Side-chain swaps in an antibody Fv designed against a RidA family protein

The starting design was an antibody Fv of 232 residues, modelled against a mostly helical surface of a RidA family protein from Bacteroidota. All structures and changes in binding described here were computed predictions, and none was measured.

Target sequence: METQKKDTQAHGMPWEAQYGYAQGLKQDGTVWLSGQLGHDEHGTVVGDMETQMRQTYANIRKLLVGFDMTMGDVVDEVVFVLDIDTAFTARQKLGREVYPDPMQVPSTMIGVAGLGLPDALVEIKVVAKKPNGASS

Starting design: VH: QVQLVQSGAEVKKPGASVKVSCKASGYISTIYPTNWMRQAPGQGLEWMGWINELFDTTTYADKFQGRVTFTLDTSISTAYMELSRLRSDDTAVYYCARPSDDYDPAFEYWGQGTLVTVSS VL: DVVMTQSPLSLPVTLGQPASISCRSSQSLLTKNGKNYLHWYLQKPGQSPQLLIYLASNRASGVPDRFSGSGSGTDFTLKISRVEAEDVGVYYCMQDLFEPDTFGQGTKLEIK

A model of the two together, with the target as the first chain:
């Protein structure tokens, strides 16, 4: 009997094993990421909405690179924020910076009561996908 | 300390192209874009666009559409601006500039400037 | 495009006297996060621009406290409480809330 092991990625943060989840999973050319936060390489979240959102997108990119994907492969995003008014401007400015064509990315922004880390202002969940039979 | 060091002055004829380099020395976060500006003699500053190293994305101001290209060589921490089909009114000092990680999007770091002279 | 209008364009000042430069934008630069996306740069003769004031009122590191920025929305002011010889140059306001980034025309400060 052979157990199917899924293709996963991690940031290596202590809470990943402690809580028990994957930061990302790839199956059949599709990648699902867990909601990403604006933590640095030490797991610390600092800064205002713009700073955190930029770092959140950098963390998304890092996971996608581990799956041989780019920000151009993102097909959906959901942006969870504590405050829509501050986040709207940040997302508007950053979307053109982080996506090759932001008009190819469906986006939803939702105001929430709280997020999983202290000081977190934003969390972004993405799905990325390559077409079937994509060339090497 | 962070420095942006640009390539030297150039003299070009109309119709030619120019490629200006901007090399970062010291620690610079790759998360922030490199912006390009120019300043014609006796004139003000004009934004030309930016390139983001981390996300490999670019934006060009409409005025330069089709004539300017921003590129990167990440192995040597160097950004490039290439302007084609030069005209005499492209004579200017060209600057690269970057935000700091503390005060995005304001431009804390500026290159020394590169004079490009286009003479008929 | 957001138009940035500076006044005056030429500013002769006696050493030790105050100076004031106005910048008006064609659209509000204030967002609901309380920030005004307006910055001030000084270009000294023969030099690159240097950041003086970011987000309307915050001095960049190393900028003397005789420089101050104020204003909100569409109207902004840069003040120098006592002009010194080293303050000579061209002052630019710049907005980066709306793409393209745009600069004011510049204000040339000279010592009388």
């Amino acid at each position: 009997m052979e157990t199917q092991k899924k293709d996963t990625q991690a940031h290596g943060m202590p809470w990943e094993a402690q809580y028990g989840y994957a930061q990302g999973l790839k199956q059949d050319g599709t990648v699902w990421l867990s909601g990403q936060l604006g933590h640095d390489e030490h797991g610390t979240v600092v800064g205002d909405m713009e700073t955190q959102m930029r770092q959140t997108y950098a963390n998304i990119r890092k996971l996608l690179v581990g799956f041989d994907m780019t920000m151009g492969d993102v097909v959906d995003e959901v942006v969870f924020v504590l405050d829509i008014d501050t986040a709207f401007t940040a997302r508007q400015k950053l979307g053109r910076e982080v996506y090759p064509d932001p008009m190819q990315v469906p986006s939803t922004m939702i105001g929430v009561a709280g997020l999983g880390l202290p000081d977190a202002l934003v969390e972004i969940k993405v799905v990325a996908k390559k077409p079937n039979g994509a060339s090497s | 300390q962070v420095q942006l060091v640009q390539s030297g002055a150039e003299v070009k004829k109309p119709g030619a192209s120019v490629k200006v380099s901007c090399k970062a020395s010291g620690y610079i976060s790759t998360i922030y874009p490199t912006n390009w500006m120019r300043q014609a003699p006796g004139q003000g500053l004009e934004w030309m666009g930016w390139i983001n190293e981390l996300f490999d994305t670019t934006t060009y101001a409409d005025k330069f559409q089709g004539r300017v290209t921003f590129t990167l060589d990440t192995s040597i921490s160097t950004a490039y601006m290439e302007l084609s089909r030069l005209r005499s009114d492209d004579t200017a000092v060209y600057y690269c500039a970057r935000p700091s990680d503390d005060y995005d999007p304001a431009f804390e770091y500026w290159g020394q400037g590169t004079l490009v002279t286009v003479s008929s | 495009d957001v138009v940035m209008t500076q006044s005056p364009l030429s500013l002769p000042v006696t050493l030790g006297q105050p100076a004031s430069i106005s910048c008006r934008s064609s659209q509000s630069l204030l967002t609901k996060n309380g920030k005004n996306y307006l910055h001030w740069y000084l270009q000294k003769p023969g030099q690159s621009p240097q950041l003086l004031i970011y987000l309307a009122s915050n001095r960049a590191s190393g900028v003397p406290d005789r420089f101050s920025g104020s204003g909100s929305g569409t109207d902004f002011t840069l003040k120098i409480s006592r002009v010194e010889a080293e303050d000579v140059g061209v002052y630019y306001c710049m907005q980066d809330l709306f793409e393209p980034d745009t600069f004011g025309q510049g204000t040339k400060l000279e010592i009388k």

Binder residues carry H: for the heavy chain or L: for the light, and target residues have no prefix. Numbering runs sequentially along each chain and follows no antibody scheme.

CDR-H2 gathered around target E97. H:N52 and H:T57 hydrogen-bonded to it, H:W50 lay against it, and H:F55 rested nearby on Y57, A58, R61, M71 and V98. CDR-H1 and H:D104 met R54. On the light chain, CDR-L1 reached from D48 and E50 to D85, T86 and T89, while CDR-L3 engaged K93 and R96. Each candidate was built from and compared with the current lead, at first the starting design.

1. H:N52→P and H:F55→M changed the CDR-H2 asparagine bonded to E97 and the ring lying on the patch around Y57 and V98. Once both were introduced, the predicted interaction weakened greatly. No reliable pose emerged. Proline has no hydrogen to donate and methionine lacks a flat aromatic face, so either swap could have been responsible.

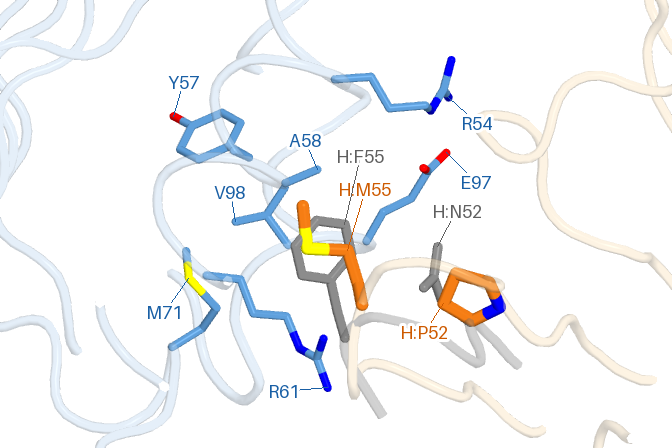
H:F55→M and H:N52→P, with old side chains gray, new ones orange and target residues, including Y57, E97 and V98, blue. Here and below, any dashes link polar atoms that lie close in one sampled model; a bond that most other predictions lack is treated as absent in the text.

2. H:N52→Y replaced the same partner of E97, and L:E99→D shortened the CDR-L3 side chain that formed a salt bridge with R96. After these swaps, the binder was expected to bind far more loosely. Its placement was uncertain, but tyrosine may have crowded E97, or aspartate may have suited the approach to R96 poorly.

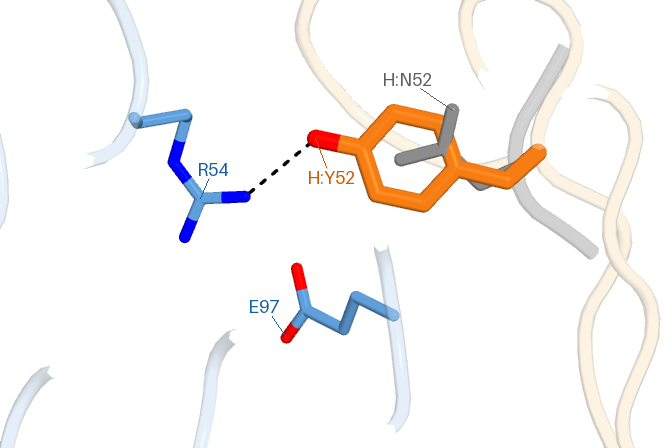
H:N52→Y beside target R54 and E97.

3. H:I31→E, H:T57→S and L:K32→F altered three loops. H:I31 had leaned on R54 and bonded to it through the backbone, H:T57 had touched E97 and P100, and L:K32 had lain against D85. In this variant, the modelled interaction was much weakened. The binder found no dependable position, and the cost could not be assigned to any one swap.

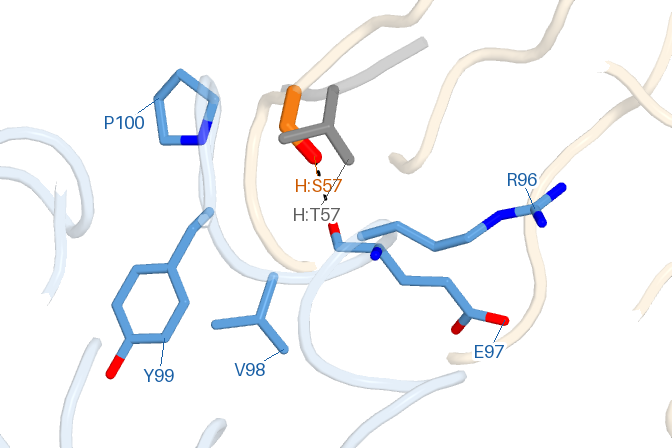
H:T57→S beside the target stretch from R96 to P100.

4. H:P105→D replaced a CDR-H3 proline that only grazed K93, and L:N33→D replaced a CDR-L1 asparagine that bonded to E50 and touched T86. With the pair introduced, the predicted interaction strengthened, and this candidate became the current lead. H:D105 formed salt bridges with R54 and K93, and L:D96 also paired with K93, while H:D104 gave up R54. L:D33 kept T86 but lost the bond to E50. Better pairing with the basic residues probably outweighed that loss and the closeness of H:D104 and H:D105 to the acidic E50.

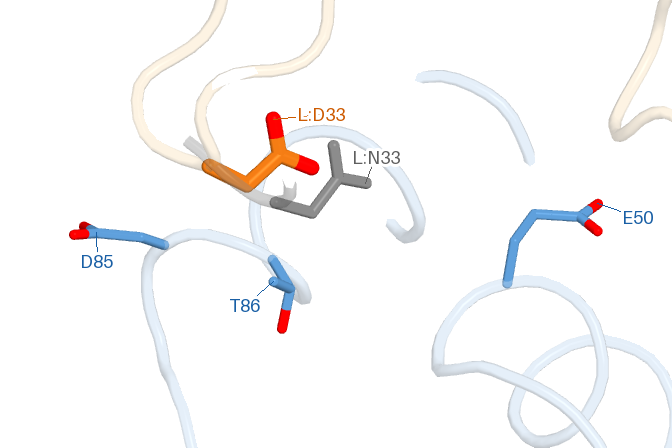
L:N33→D with target E50, D85 and T86.

5. H:T58→I changed a CDR-H2 residue with no lasting target contact, and L:K32→R changed the lysine against D85. After these swaps, the binder was predicted to bind tighter, and both were carried forward. L:R32 formed a salt bridge with D85 and also lay against F88, and L:T31 gained a hydrogen bond to T89. H:I58 still made no regular contact, so the likelier contributor was arginine, whose flat, charged tip can suit both a carboxylate and a ring.

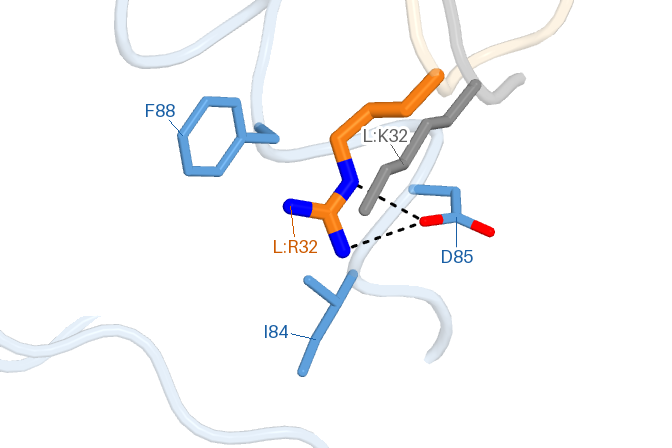
L:K32→R with target I84, D85 and F88.

6. H:F55→L replaced the ring on Y57, A58, R61 and V98, and L:R32→I replaced the arginine on D85 and F88. Once they were introduced, the computed interaction weakened sharply. No trustworthy pose remained. Isoleucine cannot form a salt bridge, and leucine may have covered the target's patch less fully than phenylalanine.

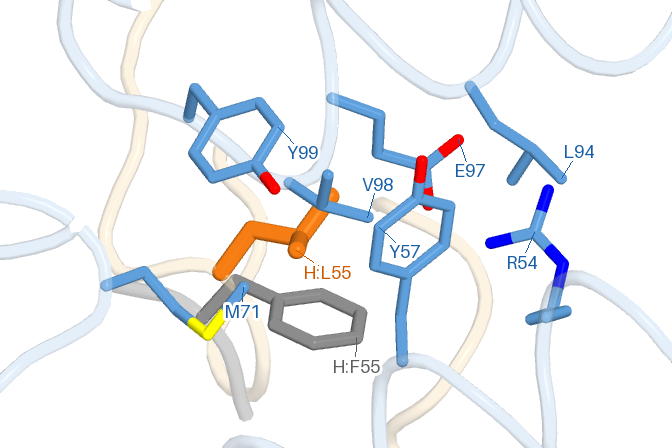
H:F55→L, laid onto the earlier design's pose, with target residues including Y57, M71, E97 and V98.

7. H:I31→D changed the CDR-H1 residue on R54, and L:R32→F changed the partner of D85 and F88. In this variant, the predicted interaction was weakened. H:D31 only brushed R54 and E97, and its backbone bond was gone. L:F32 still touched D85 and F88 but without a salt bridge, and L:E99 lost its bridge to R96. These losses apparently exceeded the value of a new pairing between H:D56 and R61. Placing an acid near R54 had not been enough to make an ion pair.

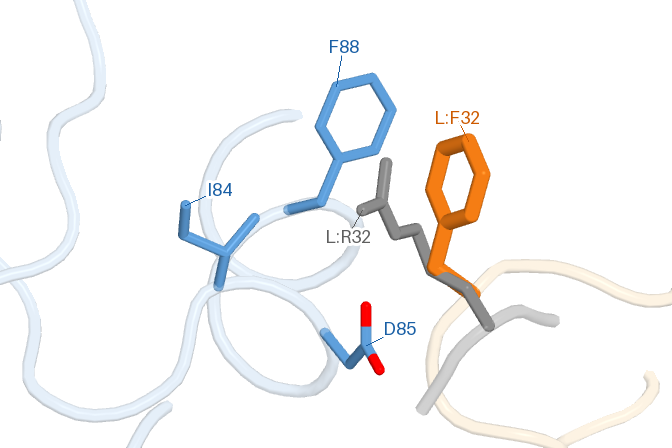
L:R32→F with target I84, D85 and F88.

8. H:F55→E replaced the ring on the Y57 patch, and L:L97→Y replaced a CDR-L3 leucine in faint contact with T89, Q92, K93 and R96. Once both were in place, the modelled interaction weakened greatly. The complex was too uncertain to show new contacts. A carboxylate on a largely nonpolar patch would probably be costly, and the bulkier tyrosine may have added to the cost.

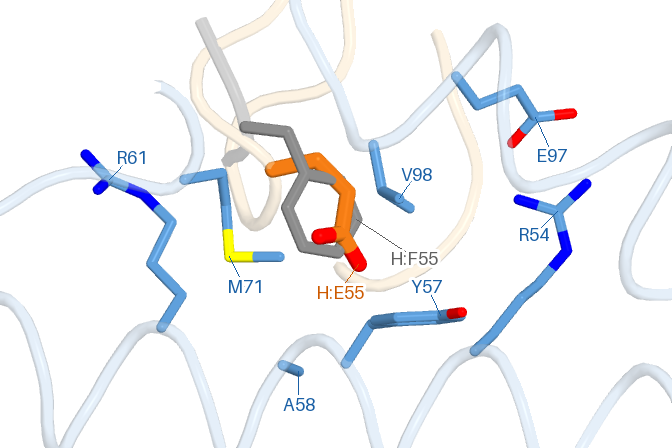
H:F55→E among target residues including Y57, A58, R61 and V98.

9. H:F55→L was paired with L:R32→G, changing the contacts with the Y57 patch and with D85 and F88. After these swaps, the binder was expected to bind much more loosely. It could not be placed reliably. Glycine removed the side chain that reached D85 and may have loosened CDR-L1, so the share owed to the missing ring remained unknown.

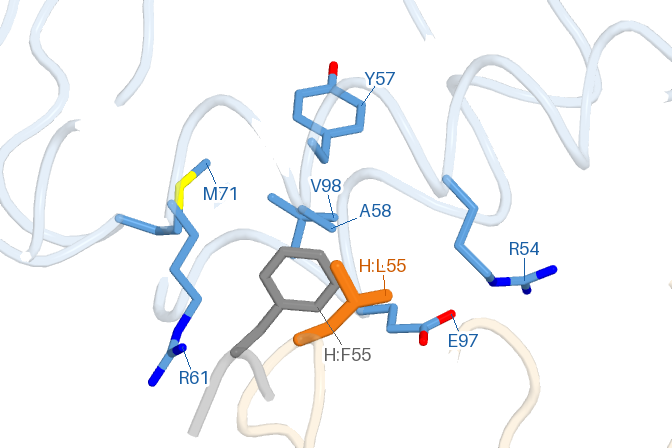
H:F55→L among target residues including Y57, A58, R61 and V98.

10. H:I31→P, H:P33→L and H:D104→P changed, respectively, a contact with R54, a contact with E97 and an acid lying near D48 and E50. In this variant, the predicted interaction was roughly preserved, and the current lead stayed. H:P31 scarcely reached R54, and H:Y32 lost touch with it, while H:L33 still met E97. H:P104 made no persistent contact. Relief of charge repulsion may have offset the poorer hold on R54.

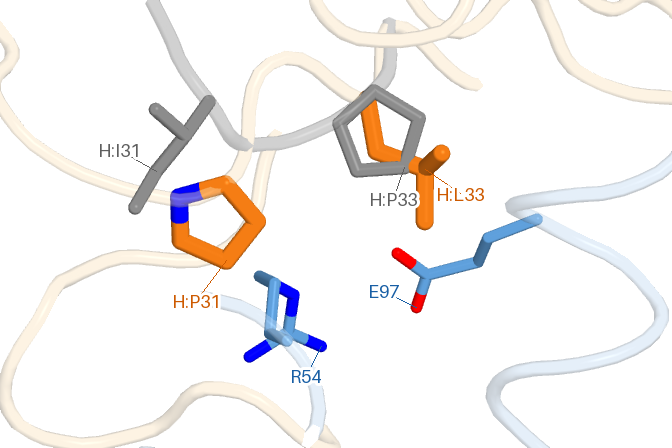
H:I31→P and H:P33→L with target R54 and E97, the old binder laid onto the new pose.

11. H:N52→D, L:T31→I and L:R32→F replaced the residues hydrogen-bonded to E97 and T89 and the arginine paired with D85. Once all three were introduced, the computed interaction weakened severely. No credible pose was found. L:F32 had been compatible with a defined pose in candidate 7, which cast suspicion on the other swaps: aspartate could repel E97, and isoleucine has no hydroxyl to offer T89.

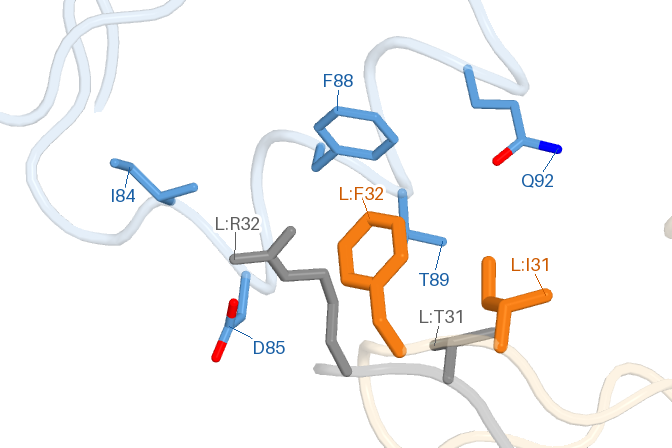
L:R32→F and L:T31→I with target I84, D85, F88, T89 and Q92.

12. H:Y32→T replaced a ring against R54, and H:T57→K replaced a threonine that bonded to the E97 backbone and touched Y99 and P100. After these swaps, the binder was predicted to bind more loosely. H:T32 made no stable contact, and H:I31 lost its backbone bond to R54. H:K57 bonded to the backbone of R96 and Y99 instead, while H:P33 and H:N52 no longer pressed on E97. The new bonds seemingly did not repay the losses around R54 and E97.

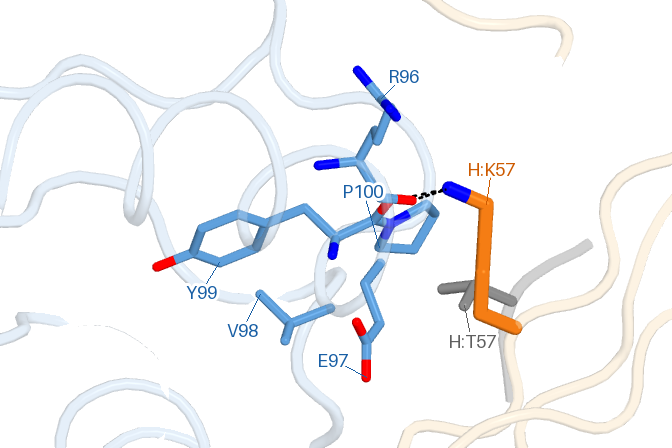
H:T57→K beside target R96, E97, V98, Y99 and P100.

13. H:T57→K, at the threonine bonded to the E97 backbone, was combined with L:Y37→N, at a CDR-L1 ring resting on T89 and K93. In this variant, the modelled interaction was weakened. H:K57 bonded to the backbone of R96, Y99 and P100, and L:N37 bonded to K93. However, L:D96 lost its backbone bond to K93 and L:E99 its salt bridge to R96. The original side chains probably fitted more closely, though neither swap was tested alone.

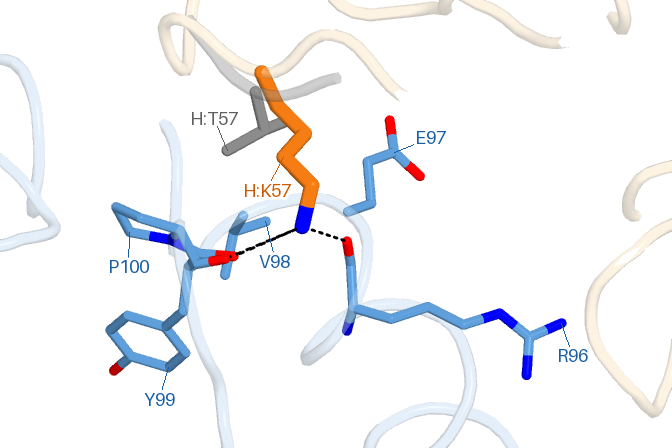
H:T57→K with the target segment from R96 to P100.

14. H:I31→K changed the residue against R54, and L:E99→P changed the glutamate paired with R96. Once they were introduced, the predicted interaction strengthened, giving a new current lead. H:K31 kept its hold on R54, reached A58 and hydrogen-bonded to Q55, while L:P99 lay against R96. The longer reach of lysine may have helped, and the salt bridge to R96 appeared dispensable when packing took its place.

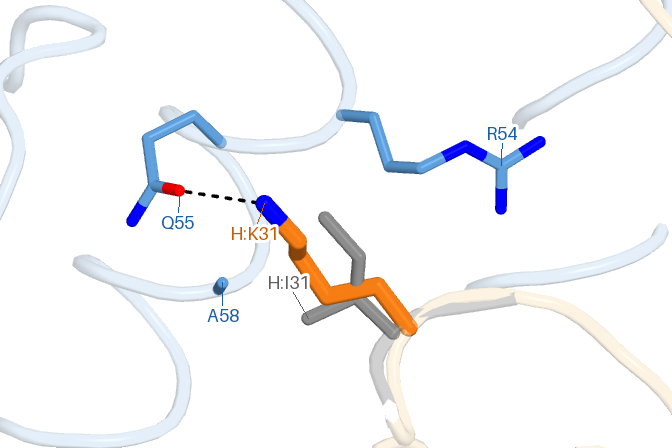
H:I31→K with target R54, Q55 and A58.

15. H:K31→S, H:N52→S and L:P99→L replaced the lysine on R54, Q55 and A58, the asparagine bonded to E97 and the proline against R96. After these swaps, the binder was expected to bind tighter, and all three passed into the current lead. H:S31 kept only the backbone bond to R54, H:S52 still bonded to E97, and L:L99 rested on R96. New backbone bonds joined L:D96 to R96 and L:L97 to Q92, although CDR-H2 lost its packing against R61 and Y99. CDR-L3 may have settled more favorably, but the contacts did not fully explain the gain.

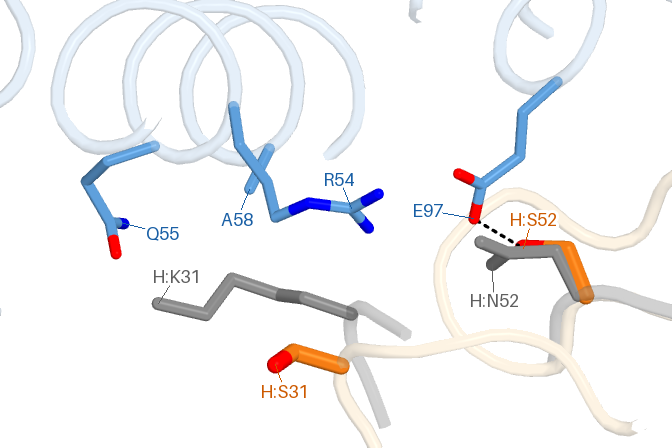
H:K31→S and H:N52→S with target R54, Q55, A58 and E97.

16. L:Y37→K replaced the ring on T89 and K93, and L:L97→F replaced the leucine whose backbone bonded to Q92 and R96. In this variant, the predicted interaction was greatly weakened. L:K37 made no lasting contact, and L:F97 merely lay against Q92. L:T31 lost its bond to T89, and L:D96 lost both its bond and its salt bridge to K93. Lysine may have been repelled by K93, or the new ring may have displaced CDR-L3.

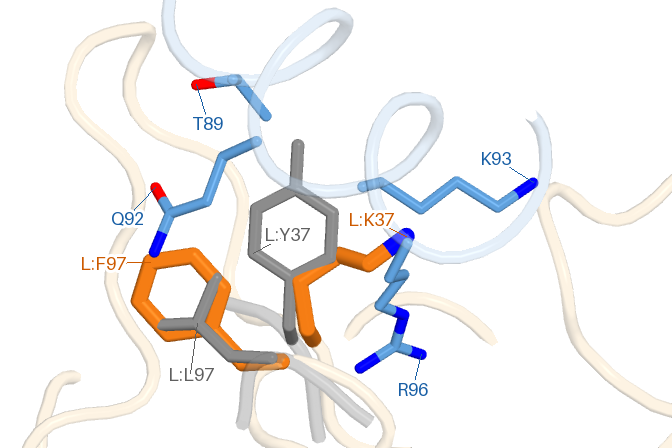
L:L97→F and L:Y37→K with target T89, Q92, K93 and R96.

Candidate 15 was the best overall, with a confidently modelled interface and predicted binding far better than that of the start. It carried H:I31→S, H:N52→S, H:T58→I, H:P105→D, L:K32→R, L:N33→D and L:E99→L.

Final design: VH: QVQLVQSGAEVKKPGASVKVSCKASGYISTSYPTNWMRQAPGQGLEWMGWISELFDTITYADKFQGRVTFTLDTSISTAYMELSRLRSDDTAVYYCARPSDDYDDAFEYWGQGTLVTVSS VL: DVVMTQSPLSLPVTLGQPASISCRSSQSLLTRDGKNYLHWYLQKPGQSPQLLIYLASNRASGVPDRFSGSGSGTDFTLKISRVEAEDVGVYYCMQDLFLPDTFGQGTKLEIK

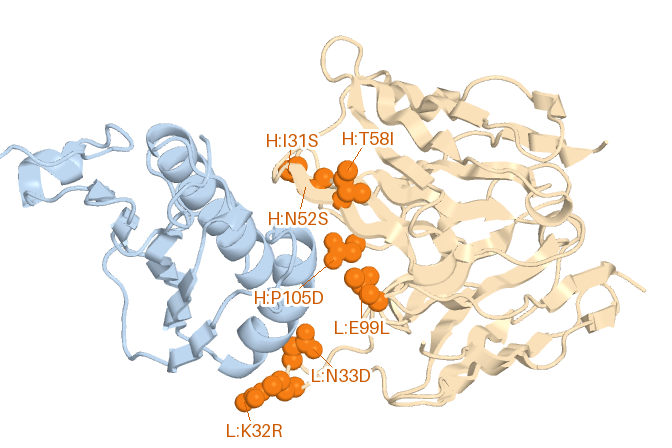
The whole final complex, with the target pale blue, the binder pale orange and side chains that differ from the start as orange spheres.

Because swaps always came in groups, the preferences of single positions remain inferences. Around E97 and the adjoining nonpolar patch, the predictions favored a small, neutral hydrogen-bond donor at H:52, threonine at H:57 and phenylalanine at H:55, beside the unvaried H:W50. At R54 they favored the ring of H:Y32 and a backbone bond from H:31, which isoleucine, lysine and serine all supplied. From D85 to R96 they favored arginine at L:32, a hydroxyl at L:31, tyrosine at L:37, acids at H:105 and L:96 facing K93, and a nonpolar residue at L:99.

The predictions disfavored candidates with an acid at H:31, with proline, tyrosine or aspartate at H:52, with lysine at H:57 or with an aromatic ring at L:97. The same held for every candidate that gave up H:F55, L:R32 or L:Y37.